# Editing a minibinder against a Methylobacterium DUF6197 protein

Our target was a DUF6197 family protein from Methylobacterium: MSDALEQLRASRSLLADPAAWTRETYARDRYGDPVHSAFDEAACWCAYGALERQGASGSSEASEYLRSAALVLFDSWPACVNDDRGHEAVLHMFDRAIELAESQS

Our starting design was an 83-residue minibinder: DLAERLREIAEKYGLPYFEYLDEERRQWQKGIEMDSKRLARRLANALIAAAGAKSPETARKIAEEYPDLFEINEHGRLELKEQ

Folding the sequences together gives this model.
């Protein structure tokens, strides 16, 4: 299994609960304050925050698949999908990115 | 502008420029109808997270040096003032 596919699946799993999802920043603590996505204090994440927590950089294959999914599904970018369309759209975007990554393996 | 001030602060305090910020800047600059306040807010939140990750002292120094932009909230974290 590629690193990209593993990272996308872990991010999708992390975001499954709406309470683990947020807008306007990569991650927040239990008070809603922005924190680094990889820190133990982080309690919720945006789409890119979830990928960053999994070790995927902004130039990673995982992030490229997510950008492709956002474009195909929403004619948009992942940060805009996250902040404007909401949690269910983010899950759909990750599911499509996983499909794209699976088709390349 | 606010985005430039945030970048300068990050450089001054040796804060990592978040990898996704470069990509988001490029995407938002490519002609999406972009809410410039939303971009600045995301950049500010990234800076807040990076400052806290470095140390609580770094967050306090930034609030002291840039009191027009930041304050320390009731949880001891850097917080962007209403713009």
């Amino acid at each position: 299994m590629s690193d990209a596919l593993e990272q996308l699946r872990a991010s999708r799993s992390l975001l499954a609960d709406p309470a683990a999802w947020t807008r306007e920043t990569y991650a927040r603590d239990r008070y809603g304050d922005p924190v680094h996505s990889a820190f133990d204090e982080a309690a919720c994440w945006c789409a890119y925050g979830a990928l960053e927590r999994q070790g995927a950089s902004g130039s990673s294959e995982a992030s490229e698949y997510l950008r492709s999914a956002a474009l195909v599904l929403f004619d948009s970018w992942p940060a805009c999908v996250n902040d404007d369309r909401g949690h269910e759209a983010v899950l759909h975007m990750f599911d499509r990115a996983i499909e794209l990554a699976e088709s390349q393996s | 502008d606010l985005a430039e001030r945030l970048r300068e602060i990050a450089e001054k305090y040796g804060l990592p420029y978040f990898e996704y910020l470069d990509e988001e800047r490029r995407q938002w600059q490519k002609g999406i109808e972009m809410d410039s306040k939303r971009l600045a807010r995301r950049l500010a939140n990234a800076l807040i997270a990076a400052a806290g990750a470095k140390s609580p002292e770094t967050a306090r120094k930034i609030a002291e040096e840039y009191p027009d932009l930041f304050e320390i909230n009731e949880h001891g974290r850097l917080e962007l003032k209403e713009q």

The site combined aromatic and nonpolar patches with acidic side chains. The binder's second helix lay against the target's Tyr26, Tyr48 and Trp77. Its third helix crossed the target's Pro34 and Val35 and reached Asp83 and Asp84, while a pair of short strands met the target's loop from Asp29 to Asp33.

Every structure and effect here is a computed prediction, plausible but never checked by measurement. We compared each mutant with the baseline, the best design up to that point.

## 1. Histidine 75 to glycine

With histidine 75 changed to glycine, the binder was predicted to fall far short of the baseline. This binder loop residue had rested on the target's Tyr31 and hydrogen-bonded to Asp33. Glycine has no side chain for either job, and no reliable binding pose emerged.

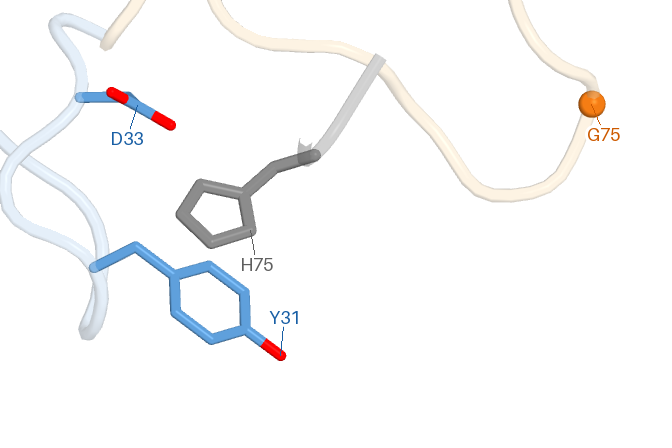
Histidine 75 to glycine, overlaid near the target's Tyr31 and Asp33, with the old side chain gray, the new residue orange and the target blue. The close-ups each come from a single predicted structure, whose polar contacts are dashed; the text follows the consensus of the predictions, so the two can differ.

## 2. Histidine 75 to valine

For the binder carrying histidine 75 to valine, predicted association was strongly disfavored. Again the complex could not be placed with confidence. Valine offers nonpolar bulk but cannot hydrogen-bond to the target's Asp33, so simply having a side chain seemed insufficient.

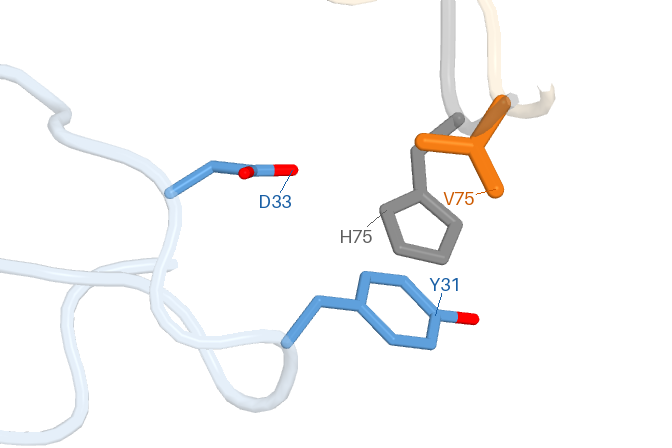
Histidine 75 to valine, overlaid beside the target's Tyr31 and Asp33.

## 3. Histidine 75 to phenylalanine

Changing histidine 75 to phenylalanine hurt predicted binding. The new ring, lacking histidine's nitrogens, found no lasting partner. The binder's Asn73 also lost its hydrogen bond to the target's Asp33, and a new salt bridge there from the binder's Arg77 apparently could not compensate.

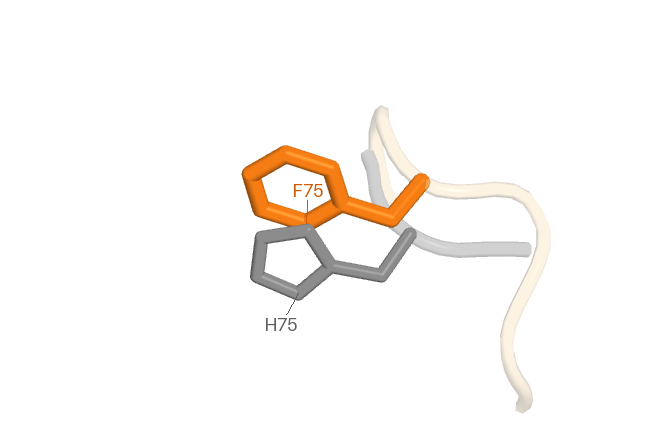
Histidine 75 to phenylalanine, with no target residue close enough to draw.

## 4. Asparagine 45 to glutamate

Asparagine 45 to glutamate left the modelled hold much looser, with no dependable pose. From the binder's third helix, Asn45 had hydrogen-bonded to the backbone of the target's Glu24 and nestled against Thr25 and Pro34. Glutamate is longer, negative and unable to donate a hydrogen bond, probably a poor match for that niche.

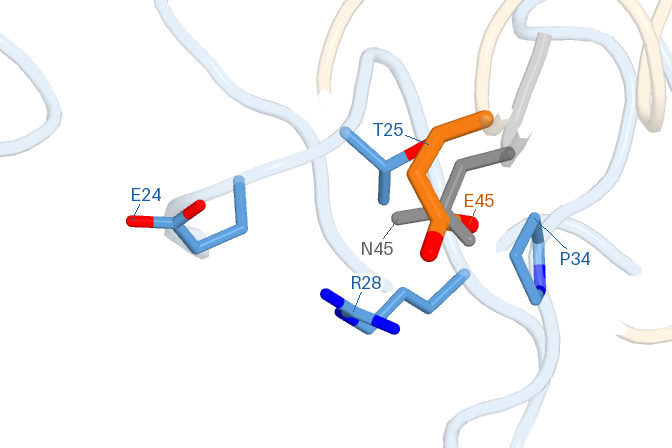
Asparagine 45 to glutamate, among the target's Glu24, Thr25, Arg28 and Pro34.

## 5. Tryptophan 28 to tyrosine

Next came tryptophan 28 to tyrosine, and the predicted hold was neither tighter nor looser. On the binder's second helix, tryptophan had leaned on the target's Cys80, whereas tyrosine made no consistent contact. That packing seemed to contribute little, and we kept tryptophan.

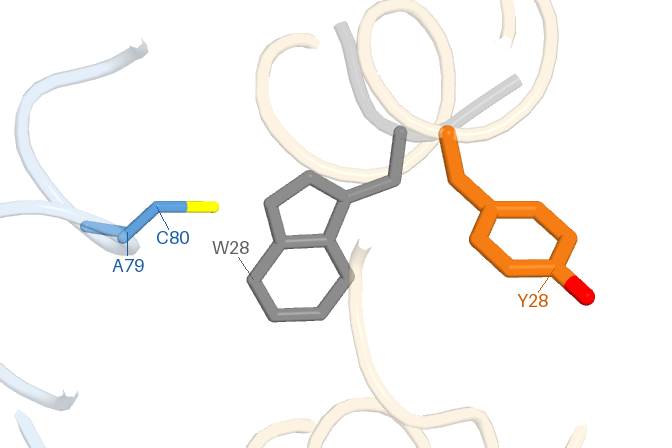
Tryptophan 28 to tyrosine, near the target's Ala79 and Cys80.

## 6. Glutamate 24 to glycine

Grafting glutamate 24 to glycine onto the baseline greatly loosened its predicted grip. The binder's Glu24 had hydrogen-bonded to the target's Tyr26 and lain against Tyr26, Tyr48 and Ala79. Glycine removes that side chain and may also unsettle the second helix. No convincing pose remained.

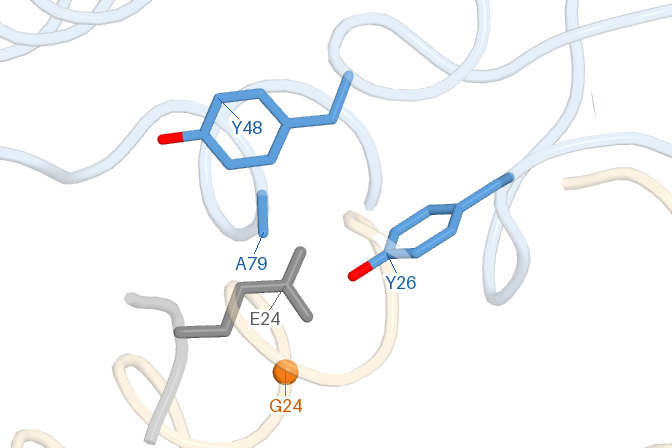
Glutamate 24 to glycine, overlaid near the target's Tyr26, Tyr48 and Ala79.

## 7. Asparagine 73 to leucine

With asparagine 73 changed to leucine, the binder was expected to underperform the baseline badly, and its placement became uncertain. Asn73, on the binder's first strand, had hydrogen-bonded to the target's Asp33. Leucine is similar in size but nonpolar, which suggested that the amide mattered.

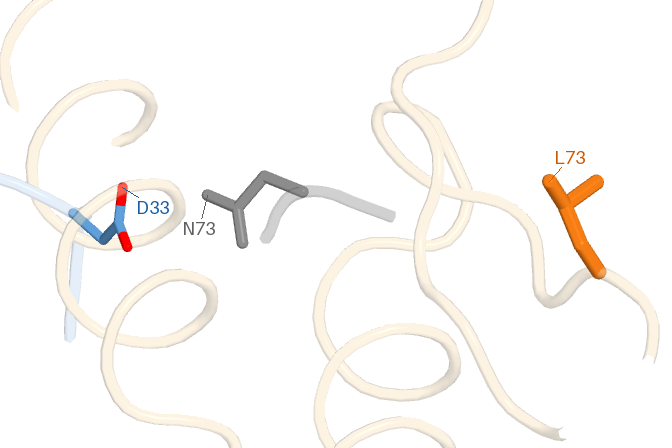
Asparagine 73 to leucine, overlaid beside the target's Asp33.

## 8. Tyrosine 20 to arginine

For the binder carrying tyrosine 20 to arginine, predicted association was favored over the baseline. From the second helix, arginine preserved tyrosine's packing against the target's Tyr26, Tyr48 and Gly58, and its hydrogen bonds to the backbone of Ala56 and Ser57. It gave up some packing, including against Glu52, but added a hydrogen bond to Ser63.

A long, positive hydrogen-bond donor plausibly suited this pocket near the acidic Glu52, even though the binder's Glu23 lost its salt bridge to the target's Arg67. This mutant became the baseline.

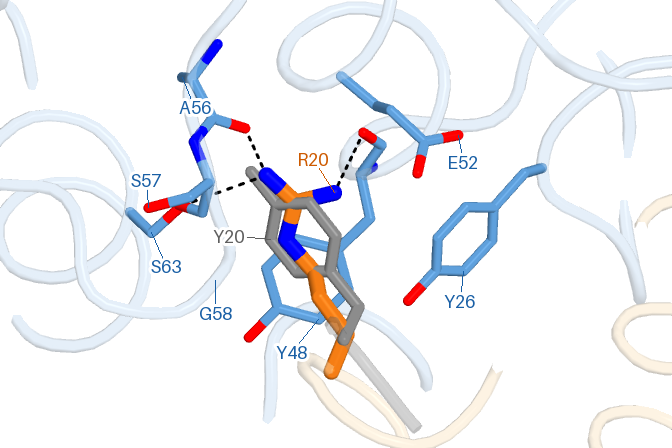
Tyrosine 20 to arginine, amid the target's Tyr26, Tyr48, Glu52, Ala56, Ser57, Gly58 and Ser63.

## 9. Alanine 53 to threonine

Changing alanine 53 to threonine was neutral for predicted binding. On the binder's third helix, alanine had touched the target's His36 and Phe39, while threonine touched only Phe39. There seemed to be room for a little extra bulk but no reward, so alanine stayed.

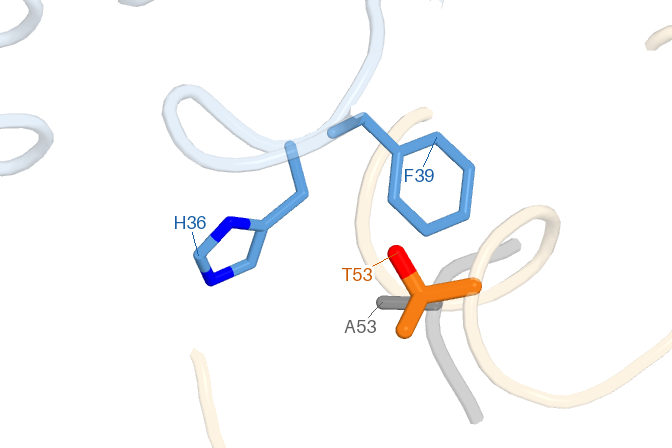
Alanine 53 to threonine, beside the target's His36 and Phe39.

## 10. Histidine 75 to isoleucine

Histidine 75 to isoleucine left the computed hold far looser. Histidine's contacts with the target's Tyr31 and Asp33 vanished, and the binder's Arg77 came away from the target's Val35. Once more, a nonpolar residue appeared ill suited to sit beside an aspartate.

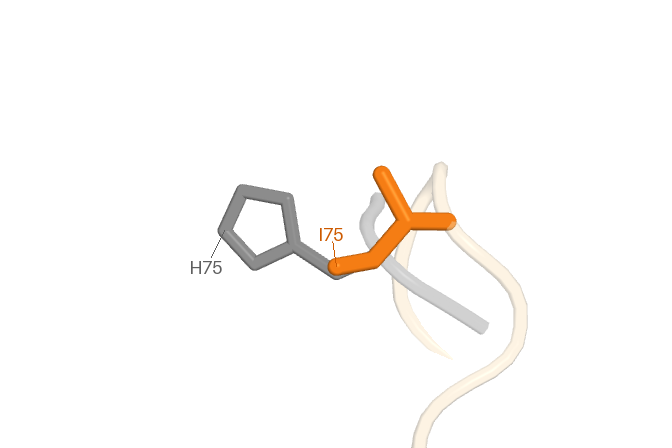
Histidine 75 to isoleucine, with no target residue within drawing range.

## 11. Histidine 75 to threonine

Then came histidine 75 to threonine, and the predicted hold was looser. Yet threonine retained both the packing on the target's Tyr31 and the hydrogen bond to Asp33, so the contacts did not explain the loss. Perhaps histidine's combination of a flat ring and polarity fitted better than either feature alone.

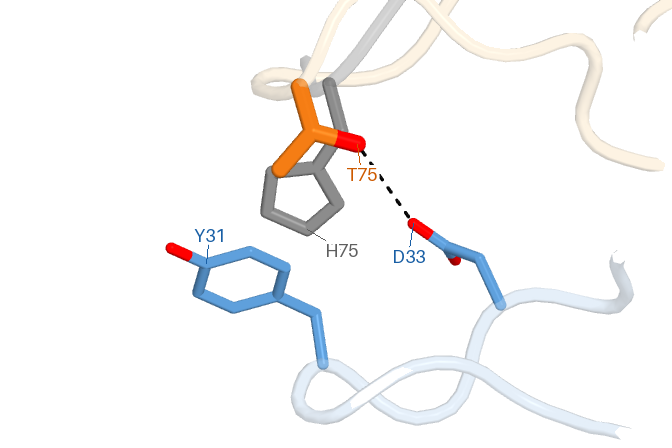
Histidine 75 to threonine, next to the target's Tyr31 and Asp33.

## 12. Alanine 49 to leucine

Grafting alanine 49 to leucine onto the baseline loosened its modelled grip. Like alanine, leucine sat on the target's Pro34 and Val35. It also reached His36, but the binder's Ala53 lost touch with that residue. The extra bulk probably kept the third helix from seating closely.

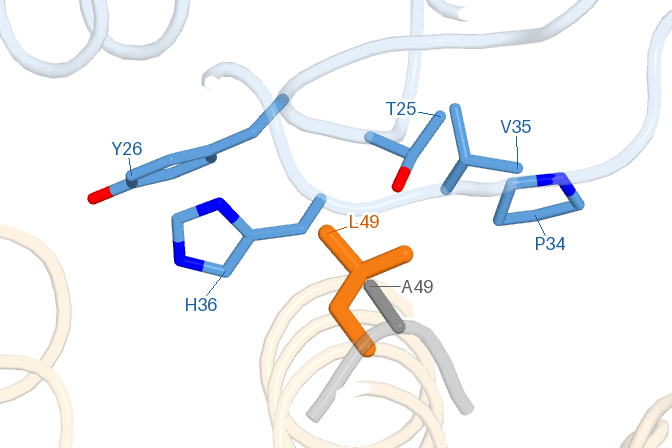
Alanine 49 to leucine, near the target's Thr25, Tyr26, Pro34, Val35 and His36.

## 13. Glutamate 19 to valine

With glutamate 19 changed to valine, the binder was predicted to outbind the baseline by a wide margin. This second-helix glutamate had only grazed the target's Gly58, and valine had no regular partner at all. Instead, the pose shifted. The binder's Tyr17 gained a hydrogen bond to the backbone of the target's Ser37, while the binder's Leu21 packed against the target's Tyr26 and the binder's Glu24 hydrogen-bonded to it.

The benefit was presumably indirect: shedding a negative charge near an acidic surface may have let the helix resettle. This mutant, still carrying Arg20, became the baseline.

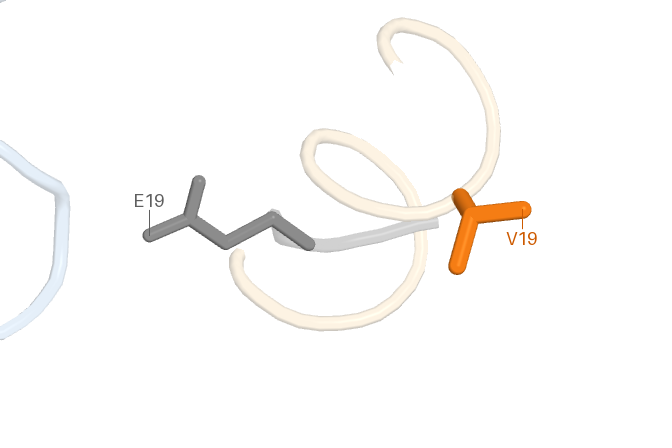
Glutamate 19 to valine, with no target residue near enough to show.

## 14. Arginine 38 to lysine

For the binder carrying arginine 38 to lysine, predicted association was disfavored. Both residues formed a salt bridge from the third helix to the target's Asp84, so charge alone did not explain the difference. Elsewhere, the binder's Glu24 lost its contacts with the target's Gly58, hinting that arginine's reach helped position the binder.

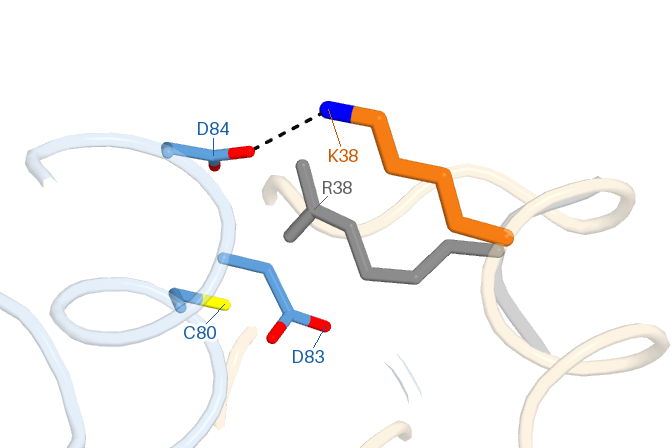
Arginine 38 to lysine, near the target's Cys80, Asp83 and Asp84.

## 15. Asparagine 73 to tyrosine

Changing asparagine 73 to tyrosine severely hurt predicted binding, leaving no trustworthy pose. Tyrosine can donate a hydrogen bond, but its hydroxyl sits at the far end of a large ring. Taken with leucine, this suggested that the target's Asp33 needed a short polar partner here.

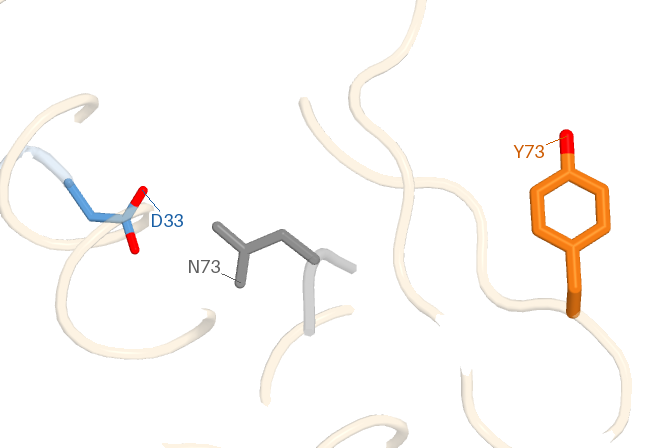
Asparagine 73 to tyrosine, overlaid next to the target's Asp33.

## 16. Alanine 49 to tryptophan

Alanine 49 to tryptophan left the expected hold much looser. Like leucine, tryptophan added the target's His36 to alanine's contacts with Pro34 and Val35. Meanwhile, the binder's Tyr17 and Glu24 lost their hydrogen bonds to the target's backbone. The large ring probably acted as a wedge.

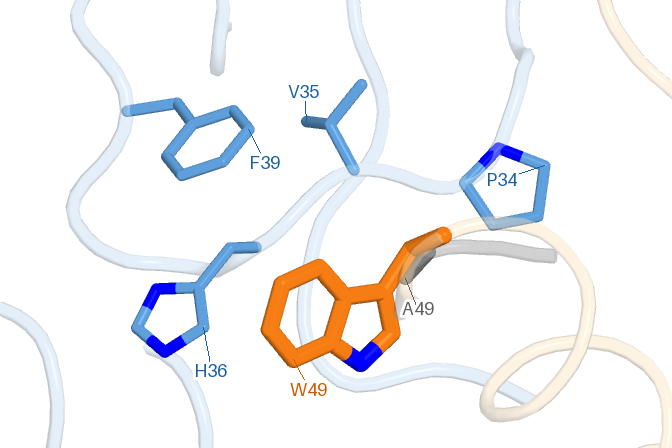
Alanine 49 to tryptophan, against the target's Pro34, Val35, His36 and Phe39.

## 17. Glutamate 24 to leucine

We turned to glutamate 24 to leucine, and the predicted hold was far looser. In this baseline, the binder's Glu24 had hydrogen-bonded to the target's Tyr26 and the backbone of Gly58, despite sitting near the like-charged Glu52. Leucine packed on Trp77 instead, the pose moved, and the binder's Tyr17 lost its contacts with His36, Ser37 and Glu52. Together with glycine, this suggested that glutamate's hydrogen bonding helped anchor the helix.

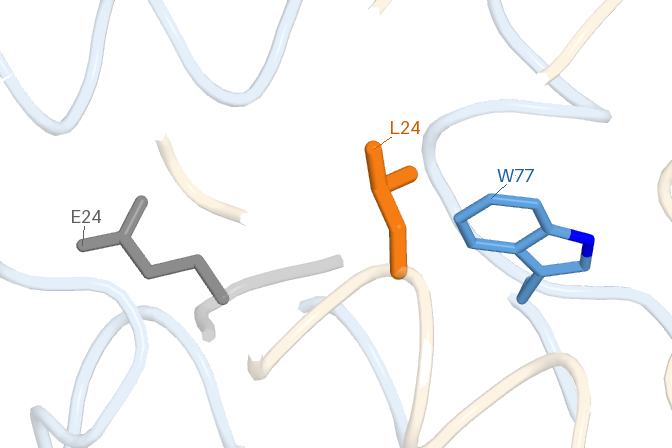
Glutamate 24 to leucine, beside the target's Trp77.

## What the predictions favored

The best design carried tyrosine 20 to arginine and glutamate 19 to valine, and was predicted to bind far better than the start: DLAERLREIAEKYGLPYFVRLDEERRQWQKGIEMDSKRLARRLANALIAAAGAKSPETARKIAEEYPDLFEINEHGRLELKEQ

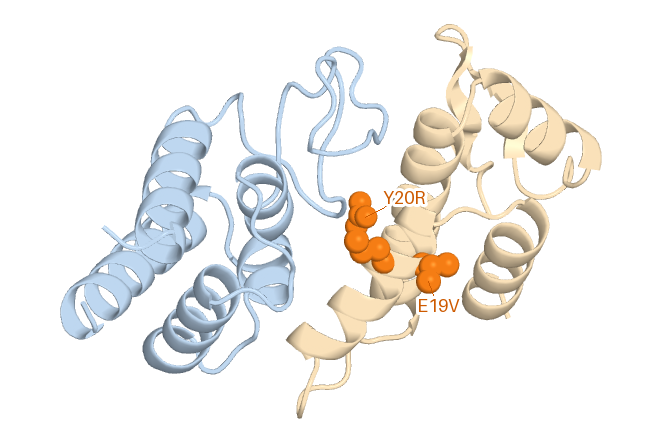
The final complex, with the target pale blue, the binder pale orange and the edited side chains as orange spheres.

On the binder's second helix, the predictions favored Arg20, which ended up salt-bridged to the target's Glu52, and Glu24 as a hydrogen-bonding partner for Tyr26. Valine was preferred to glutamate at binder position 19, apparently for the pose it allowed. Binder Tyr17 also joined that interface, though it was never edited.

On the third helix, they favored the neutral amide of Asn45 against the target's backbone, a small Ala49 over Pro34 and Val35, and arginine rather than lysine at position 38, facing Asp84. Near the target's Tyr31 and Asp33, they favored the binder's polar His75 ring and compact Asn73. Binder positions 28 and 53 tolerated the modest changes tried.

The things to avoid, by these predictions, were bulk at binder position 49, negative charge at 45, and glycine or nonpolar side chains in place of the polar ones at 24, 73 and 75.